# A minibinder for a phospholipase/carboxylesterase/thioesterase domain-containing protein

The binder covered a surface made mostly of loops on its target, a phospholipase/carboxylesterase/thioesterase domain-containing protein. Leucine, valine, proline, methionine and tryptophan side chains lay there among polar residues and exposed backbone, with a helical patch alongside. The binder had 75 residues and three helices. The structures and binding effects described here, however plausible, were computed and never measured.

Target sequence: MAHGSNEHGLVEQHVDLRVGDKDRRMLVVRPERPQPGAPVVLALHGSNQTGGGLRRFTGGQFDRFASRDGAVVLYLDGHKKHWNDARVSIDFAARLEDYDDVEFALTAIDWAAANTGADAAWARAVGFSNGGAMVIRLSHQAPERFAGLAAIAATVPAPENFLLADTEPVPVRMLYLHGTADPLVPYEGGVASLWGMRPRGLGLSAVQSAEHSAAQNGIVDAPQSRDLPEGSDDKTSATVTDWSQPDRLPVRLITVHEGGHTVPGRTRAPVLMGRTAHGFEAADHIAEFLGLTDDRRAQNEP

Starting binder sequence: MPLHWTPENVAEAYRQAKRRFMRQLRVLRREVRKARGPEEQEALIYAFLMIYGFDPGSEAMERAVRRVLRLLRRM

Predicted structure:
Amino acid sequence: MAHGSNEHGLVEQHVDLRVGDKDRRMLVVRPERPQPGAPVVLALHGSNQTGGGLRRFTGGQFDRFASRDGAVVLYLDGHKKHWNDARVSIDFAARLEDYDDVEFALTAIDWAAANTGADAAWARAVGFSNGGAMVIRLSHQAPERFAGLAAIAATVPAPENFLLADTEPVPVRMLYLHGTADPLVPYEGGVASLWGMRPRGLGLSAVQSAEHSAAQNGIVDAPQSRDLPEGSDDKTSATVTDWSQPDRLPVRLITVHEGGHTVPGRTRAPVLMGRTAHGFEAADHIAEFLGLTDDRRAQNEP
Amino acid sequence: MPLHWTPENVAEAYRQAKRRFMRQLRVLRREVRKARGPEEQEALIYAFLMIYGFDPGSEAMERAVRRVLRLLRRM
Repeated sequence: MAHGSNEHGLVEQHVDLRVGDKDRRMLVVRPERPQPGAPVVLALHGSNQTGGGLRRFTGGQFDRFASRDGAVVLYLDGHKKHWNDARVSIDFAARLEDYDDVEFALTAIDWAAANTGADAAWARAVGFSNGGAMVIRLSHQAPERFAGLAAIAATVPAPENFLLADTEPVPVRMLYLHGTADPLVPYEGGVASLWGMRPRGLGLSAVQSAEHSAAQNGIVDAPQSRDLPEGSDDKTSATVTDWSQPDRLPVRLITVHEGGHTVPGRTRAPVLMGRTAHGFEAADHIAEFLGLTDDRRAQNEP
Repeated sequence: MPLHWTPENVAEAYRQAKRRFMRQLRVLRREVRKARGPEEQEALIYAFLMIYGFDPGSEAMERAVRRVLRLLRRM
């Protein structure tokens, strides 16, 4: 397992936040002396994980947003290890007990600005699985607060299963990453749960999800695809598909061929989640697409 | 996948979900066969169901564990 955070001069701290009438927690990972205006990156875990759990699950690869790119990384804890995402079909405690995870995300960003000098105006978020479903909620409910968003192993709900299906879209830079052999959330769309047990309703395919976001961003040009040479190994390969157009915010889909319900990188997911692609680190491609790897902090400008 | 769902499309989506579940159950069975005892076997089944979002201690989890145990015994 990669142990990059403390080895890279990072500060780690647990922070309690008051969000409305609820107590929430997050794990903050940041440079000891963040530069004024540093980016903020939220990291949202999957079902039955915590922020620290996501960090371990990914081998700490999202810590590189802090150590390499200078961001303040906020690993948020979902209420009872889940998010109140935008699906009609969920029955998590976060939904049933009316936890406002959009407000939590925004409160966390504001905390980072107030306590580290980070830039609250154009934060970013990365979510895995249930956390990716929450990122999709953010893309519809608070898109103007984000310079870009990434959903890993999650797809847009089918319209009949989507609380926000009729919301007028506001453009946002959006990345999807999804394995074609994902045994939990099918790449081709359909039902994202165990048969007859804990149904999560219908979802779009990964391609349809990217197309949904491209349409929201006003992109009409045909997408362009390329292979990731670094993404290949004996068992998996990867394709990047970009929807882009002058003066429009782009959308990217990274397809991991034969990949499972996993985050590509050095750390292998449990075998029940399917194959982990080891040929590249998801965080590297996310950082590049979301504008964390250069001085282009204002990535929401066309 | 179709943008709007008919009863036929929904039925096929659920059949596909069942096929995926059965494949994963075979993977779980292989892992359970490696376990050193009943405590490890139960932990593997709980971890499997937690991946699918079942809450430990819930009635739904209890029902799911019994269903998985029944399916594994018949395999």

Each mutant was made from the running best, initially the starting binder, and compared with it. All replacements were in the binder.

## The central loops and their rim

R20E+I51W+F54L changed three interface residues. Binder Arg20 had rested on target Pro183 and Pro186 and hydrogen-bonded to the Val191 backbone. Binder Ile51 had touched Leu184 and Met273, while Phe54 had lain against Leu194, Met197 and Arg198, with a backbone hydrogen bond to Asn48. Predicted affinity fell far below that of the starting binder, and no reliable bound structure emerged. Charge reversal, crowding by tryptophan or loss of the phenyl ring could each have contributed.

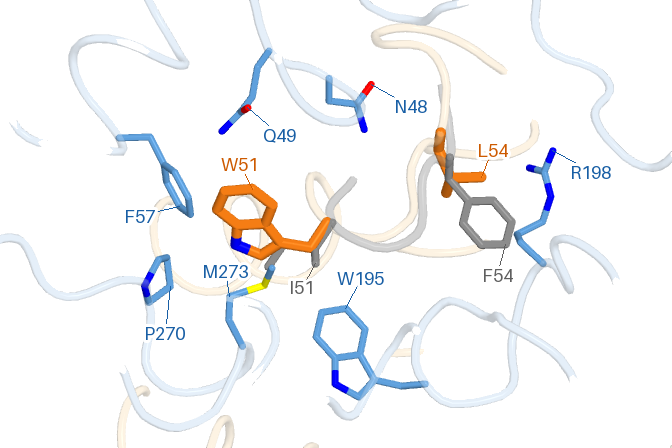
I51W and F54L near target Asn48, Arg198 and Met273, with old side chains in gray, new ones in orange and target residues in blue. In every panel, a dashed line is a polar contact in that particular model; only those that persist from model to model count as bonds in the text.

In W5Y+M50E, the outgoing tryptophan had touched target Gly190 and Leu202, and the methionine had contacted Asn48 and hydrogen-bonded to it through the backbone. The resulting complex was predicted to be tighter, and the mutant became the running best. Binder Tyr5 lay against target Ala158 and Leu202 and hydrogen-bonded to the backbone of Gly190 and Gly203. Glu50 kept the bond to Asn48, while binder Arg67 lost contact with target Trp195. Tyrosine plausibly suited this site by offering a ring to the leucine and a hydroxyl to exposed backbone, although neither replacement was tested alone.

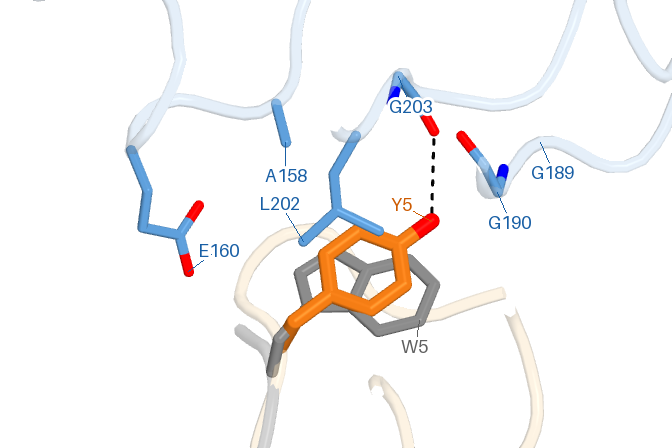
W5Y among target Ala158, Gly190, Leu202 and Gly203.

A13I+K18I+F21I altered the first helix. Binder Ala13 had grazed target Gly190, Val191 and Leu202, Lys18 had rested on Trp195, and Phe21 had met Leu194 and Met197. The combination was predicted to be highly detrimental to binding, and the mutant could not be placed with confidence. Branched isoleucine may have been too bulky at position 13 or a poor substitute for the flat ring at 21.

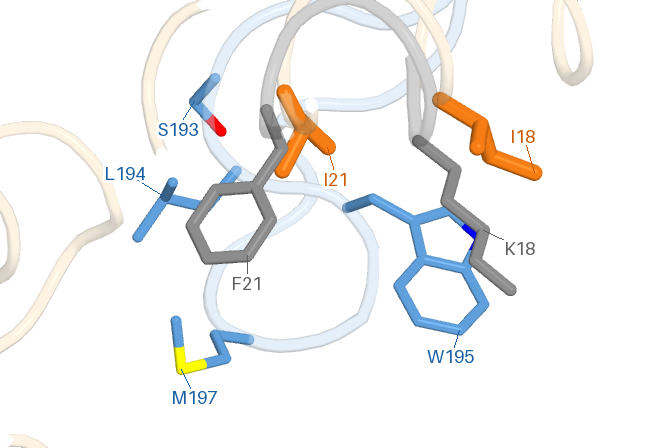
F21I and K18I, overlaid on the earlier design's pose, near target Leu194, Trp195 and Met197.

The binder was next altered by Y5M+F48Y, at the tyrosine bonded to target Gly190 and Gly203 and a phenylalanine touching Leu272. Its modelled grip loosened greatly. Binder Met5 retained only the Leu202 contact, Tyr48 still met Leu272, and Phe21 lost target Met197. The missing tyrosine hydrogen bonds offered the likeliest explanation, though a new hydroxyl beside a hydrophobic patch may also have been costly.

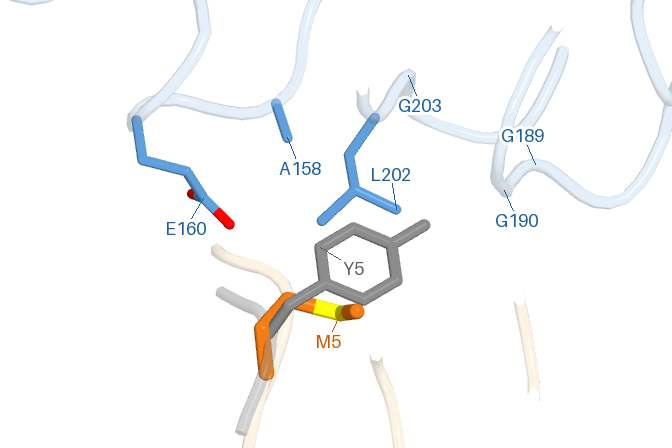
Y5M beside target Ala158, Gly190, Leu202 and Gly203.

## Trp195 and the Leu272 patch

K18E reversed the charge of the binder residue lying on target Trp195. The predictions suggested that this mutant might well bind about as avidly as before, and it was not kept. Glu18 only brushed Trp195. Elsewhere, binder Ile51, Ala64 and Arg67 gained contacts with target Leu272, Met197 and Trp195, respectively, while Phe21 lost Met197. The lysine contact seemed dispensable, or was offset by these shifts.

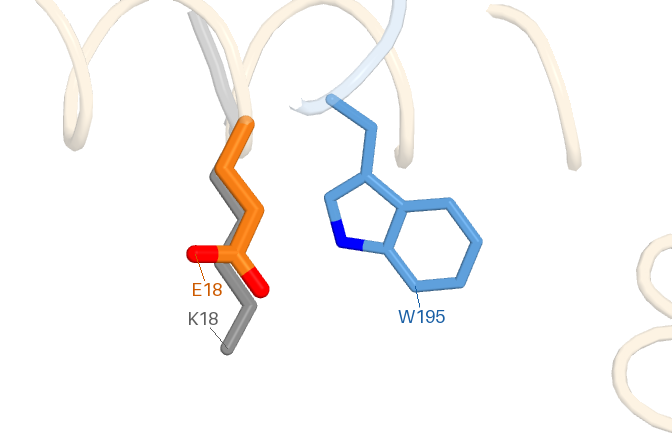
K18E next to target Trp195.

L28Y+R67F put aromatic rings where binder Leu28 had touched target Leu272 and Arg67 had touched Met197. The mutant appeared, in the predictions, to bind far less tightly, and its position on the target was uncertain. Either rigid ring might have fitted poorly where a leucine or a flexible arginine had been.

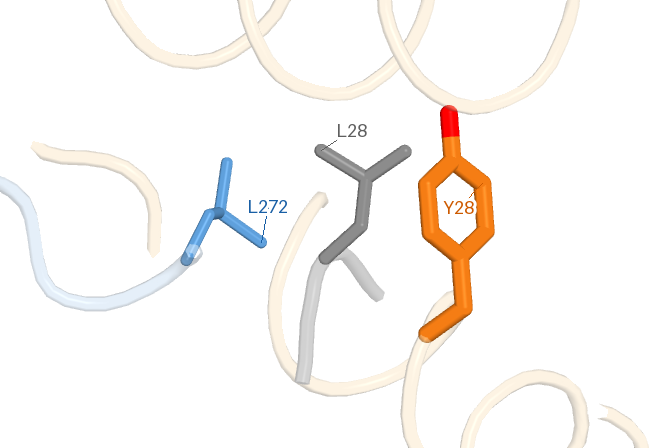
L28Y, overlaid on the earlier design's pose, beside target Leu272.

V10I+Y14E+I51M replaced a valine that had skimmed target Leu202, a tyrosine on Val191, and the isoleucine against Leu184 and Met273. Computed affinity roughly matched that of the running best, which stayed in place. Binder Ile10 settled against Leu202, Met51 added Leu272 to its contacts, and His4 gained a hydrogen bond to target Glu160, but Glu14 hardly reached Val191. Gains and losses may have cancelled.

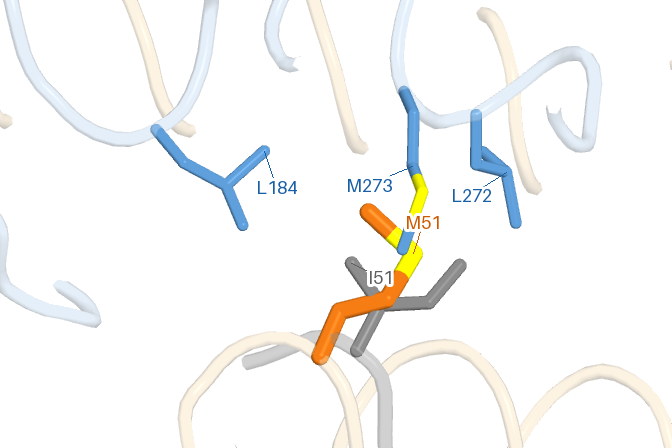
I51M against target Leu184, Leu272 and Met273.

## The Leu194 face and the proline loop

K18F+F54A changed the lysine on target Trp195 and the phenylalanine spanning Leu194, Met197 and Arg198. The complex was predicted to be much looser. Binder Phe18 found no lasting partner, and Ala54 merely grazed target Asn48. Binder Phe21 and Arg67 lost Leu194 and Met197, respectively, although Tyr14 gained Pro199 and Ile51 gained Leu272. Since position 18 had already tolerated a change, removal of the Phe54 ring was the stronger suspect: alanine could not cover the same nonpolar surface.

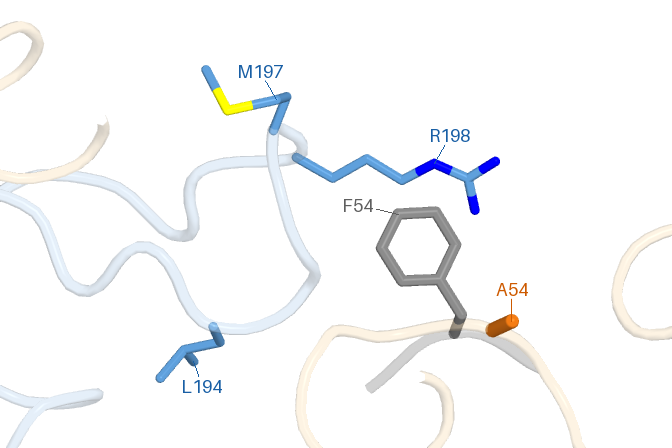
F54A facing target Leu194, Met197 and Arg198.

R20L+E50A replaced the arginine that met target Pro183, Pro186 and Val191, and the glutamate whose backbone bonded to Asn48. The pair was predicted to harm binding severely and gave no dependable complex. Alanine could in principle still make a backbone bond, whereas leucine had no side-chain donor, which pointed tentatively to position 20.

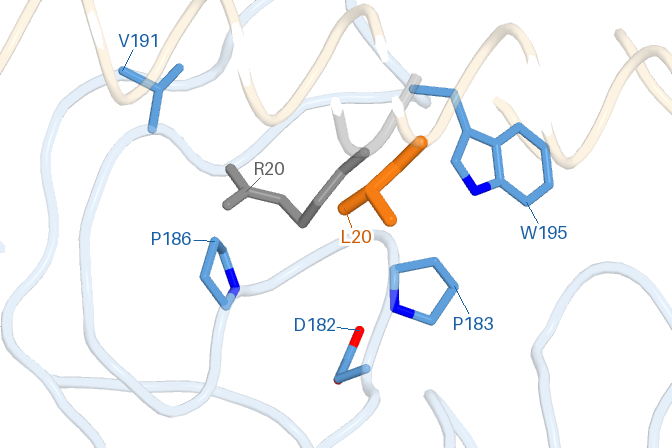
R20L near target Asp182, Pro183, Pro186 and Val191.

The binder was then altered by R20I alone, at the same arginine beside the target's prolines and Val191. Its predicted hold weakened sharply. Ile20 still touched Pro183 but lost Pro186 and the hydrogen bond to Val191. Arginine probably fitted because its long chain could lie along the prolines while its tip donated to a backbone carbonyl. Neither the glutamate nor the leucine tried earlier could do both.

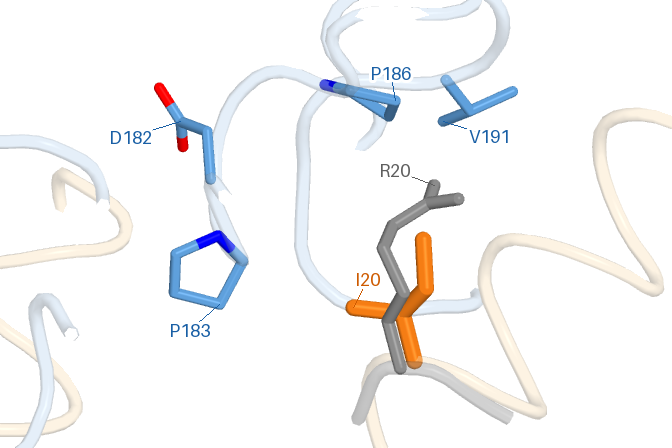
R20I near target Asp182, Pro183, Pro186 and Val191.

## The binder's N-terminus and the loop near Asn48

M1T changed the binder's first residue, which in the running best only brushed target Gln208. The mutant was expected to bind much as before and was not adopted. Thr1 made no persistent contact, and binder Phe21 lost target Met197. The terminal side chain apparently contributed little.

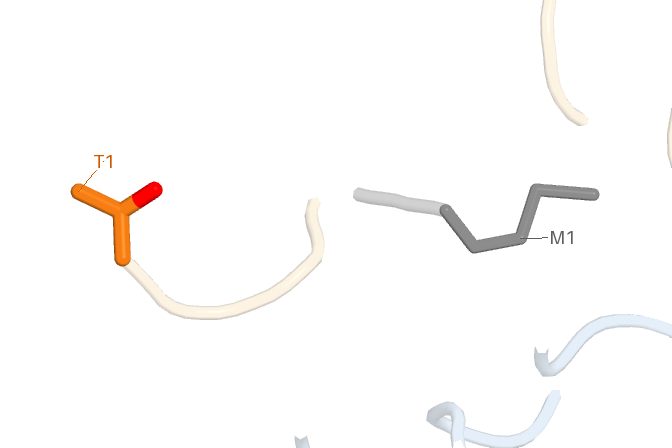
M1T, with the old binder overlaid on the new pose and no target residue near enough to draw.

M1H+F54D paired a change at that same light Gln208 contact with one at the ring covering target Leu194, Met197 and Arg198. The mutant appeared to bind far less tightly in the predictions, with no trustworthy bound arrangement. Given the earlier tolerance at position 1, the likelier cause was a short, charged aspartate facing a largely nonpolar surface, despite the nearby arginine.

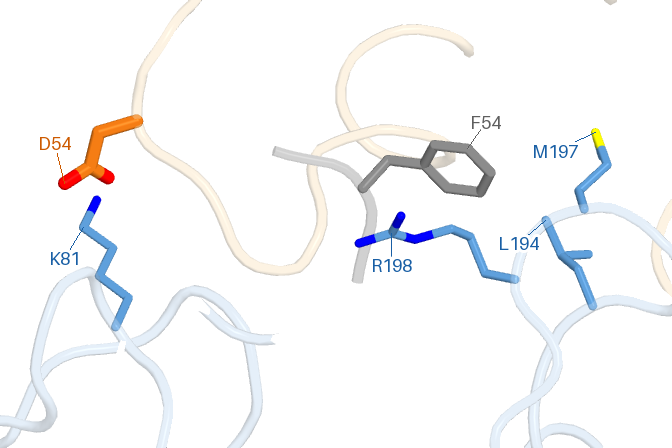
F54D, overlaid on the earlier design's pose, near target Lys81, Leu194, Met197 and Arg198.

H4G removed a binder side chain that had only just reached target Glu160. Predicted affinity decreased. Gly4 had no stable contact, while binder Ile51 gained target Leu272. The contacts explained little here, though glycine may have made the loop carrying Tyr5 more flexible.

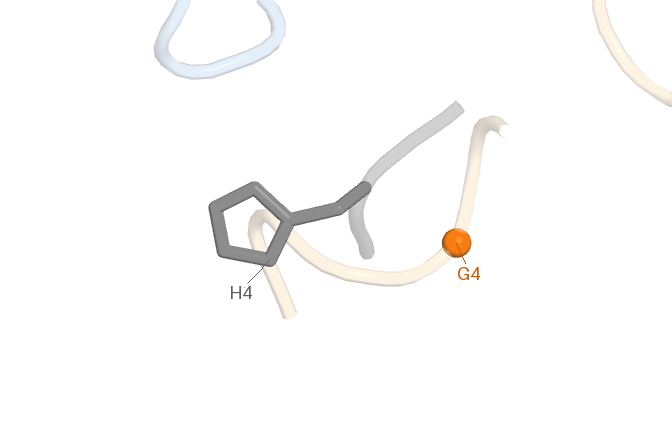
H4G, with the old binder overlaid on the new pose and no target residue near enough to draw.

D55S replaced a binder loop aspartate in faint contact with target Asn48 and His82. The complex was predicted to be tighter, and this mutant became the running best. Ser55 touched the same residues just as lightly, so the contacts did not account for the gain. A small, neutral side chain may have been easier to accommodate beside binder Phe54.

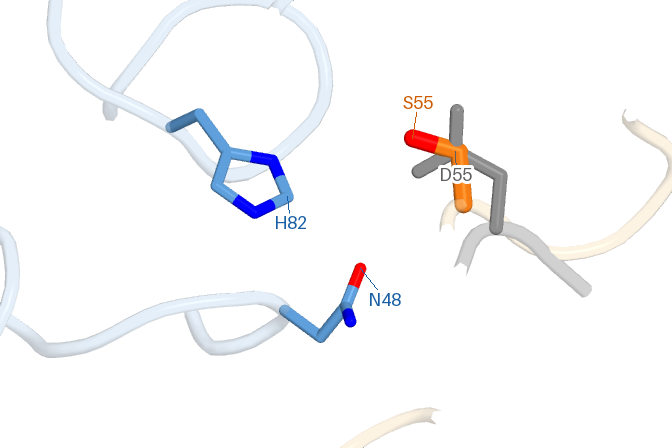
D55S near target Asn48 and His82.

## The helices along the interface

In K18E+V32L+I51M, neither binder Lys18 nor Val32 had a lasting contact in the running best, while Ile51 had touched target Leu184, Leu272 and Met273. The combination was predicted to benefit binding and was carried forward. Glu18 lay against target Trp195 and hydrogen-bonded to it, plausibly through the indole NH. Met51 kept the isoleucine's partners, Leu32 stayed off the target, and the backbone of binder Gly53 gained a hydrogen bond to target Arg200. The new bonds may have helped, but K18E alone and I51M in another combination had earlier made little predicted difference, so no single replacement could be credited.

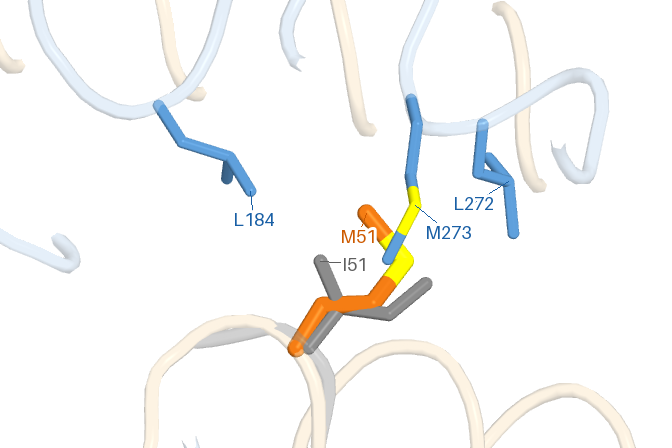
I51M among target Leu184, Leu272 and Met273.

The binder was altered by Q41R, at a position in the second helix with no regular target contact. Its modelled grip stayed about the same, and the replacement was not kept. Arg41 also stayed clear of the target, which probably explained why the added charge mattered little.

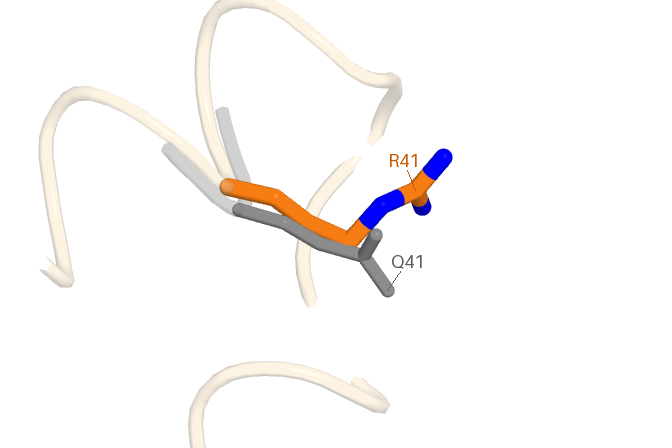
Q41R, with no target residue near enough to draw.

Y14K+L49F+F54M changed the tyrosine on target Val191, a leucine grazing Leu194, and the phenylalanine on Leu194, Met197 and Arg198. This mutant was predicted to bind less avidly. Binder Lys14 touched Pro199 instead, Phe49 met Leu194, and His4 bonded to Glu160. Met54 kept Asn48 and Leu194 but lost Met197 and Arg198. Binder Glu18 no longer lay against Trp195, Gly53 lost its bond to Arg200, and Arg67 lost Met197. Methionine seemed to cover only part of the ring's footprint, though the other replacements may have shared responsibility.

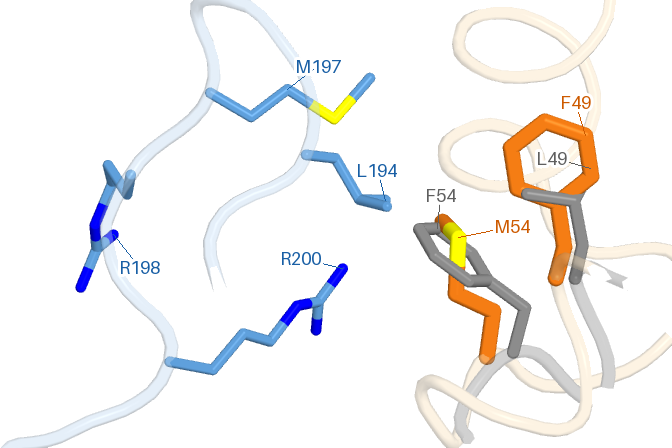
F54M and L49F near target Leu194, Met197, Arg198 and Arg200.

## The resulting complex

The best design overall carried W5Y+K18E+V32L+M50E+I51M+D55S. It was predicted to bind far better than the starting binder, and its interface was modelled with confidence.

Final binder sequence: MPLHYTPENVAEAYRQAERRFMRQLRVLRRELRKARGPEEQEALIYAFLEMYGFSPGSEAMERAVRRVLRLLRRM

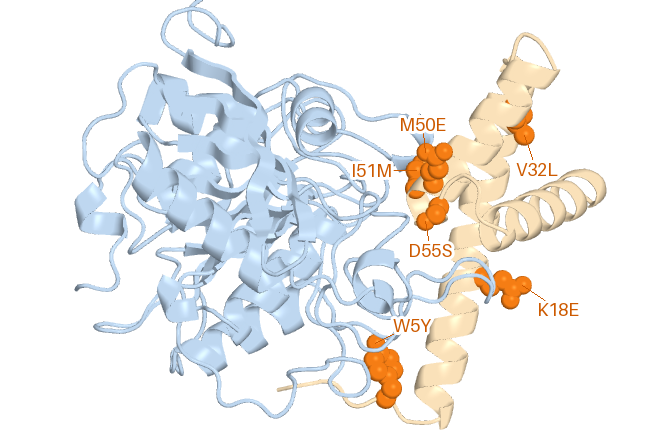
The whole final complex, with the target in pale blue, the binder in pale orange and side chains that differ from the start as orange spheres.

## What the target wanted from a binder

The predictions favored a nonpolar center edged by hydrogen bonds, often to target backbone. Binder Arg20 had the most direct support, as a long donor reaching past the prolines to Val191. Phenylalanine at 54 suited target Leu194, Met197 and Arg198, and tyrosine at 5 suited Leu202 and the neighboring glycines, although both were changed only in combinations. Binder Phe21 covered Leu194 and Trp195, while Leu28, Phe48 and Met51 supplied hydrophobic side chains around Leu272.

At the rim, the predictions favored serine over aspartate at binder position 55 and histidine over glycine at 4. Glutamate at 18 could bond to target Trp195, but its value was uncertain and may have depended on context. Positions 1 and 41 tolerated the single replacements tried. The changes to avoid, on these predictions, were losing Arg20, shrinking or charging position 54, and giving up the Tyr5 hydroxyl. Added bulk at 13, 28 or 67, or tryptophan at 51, also warranted caution, though each was seen only alongside other replacements.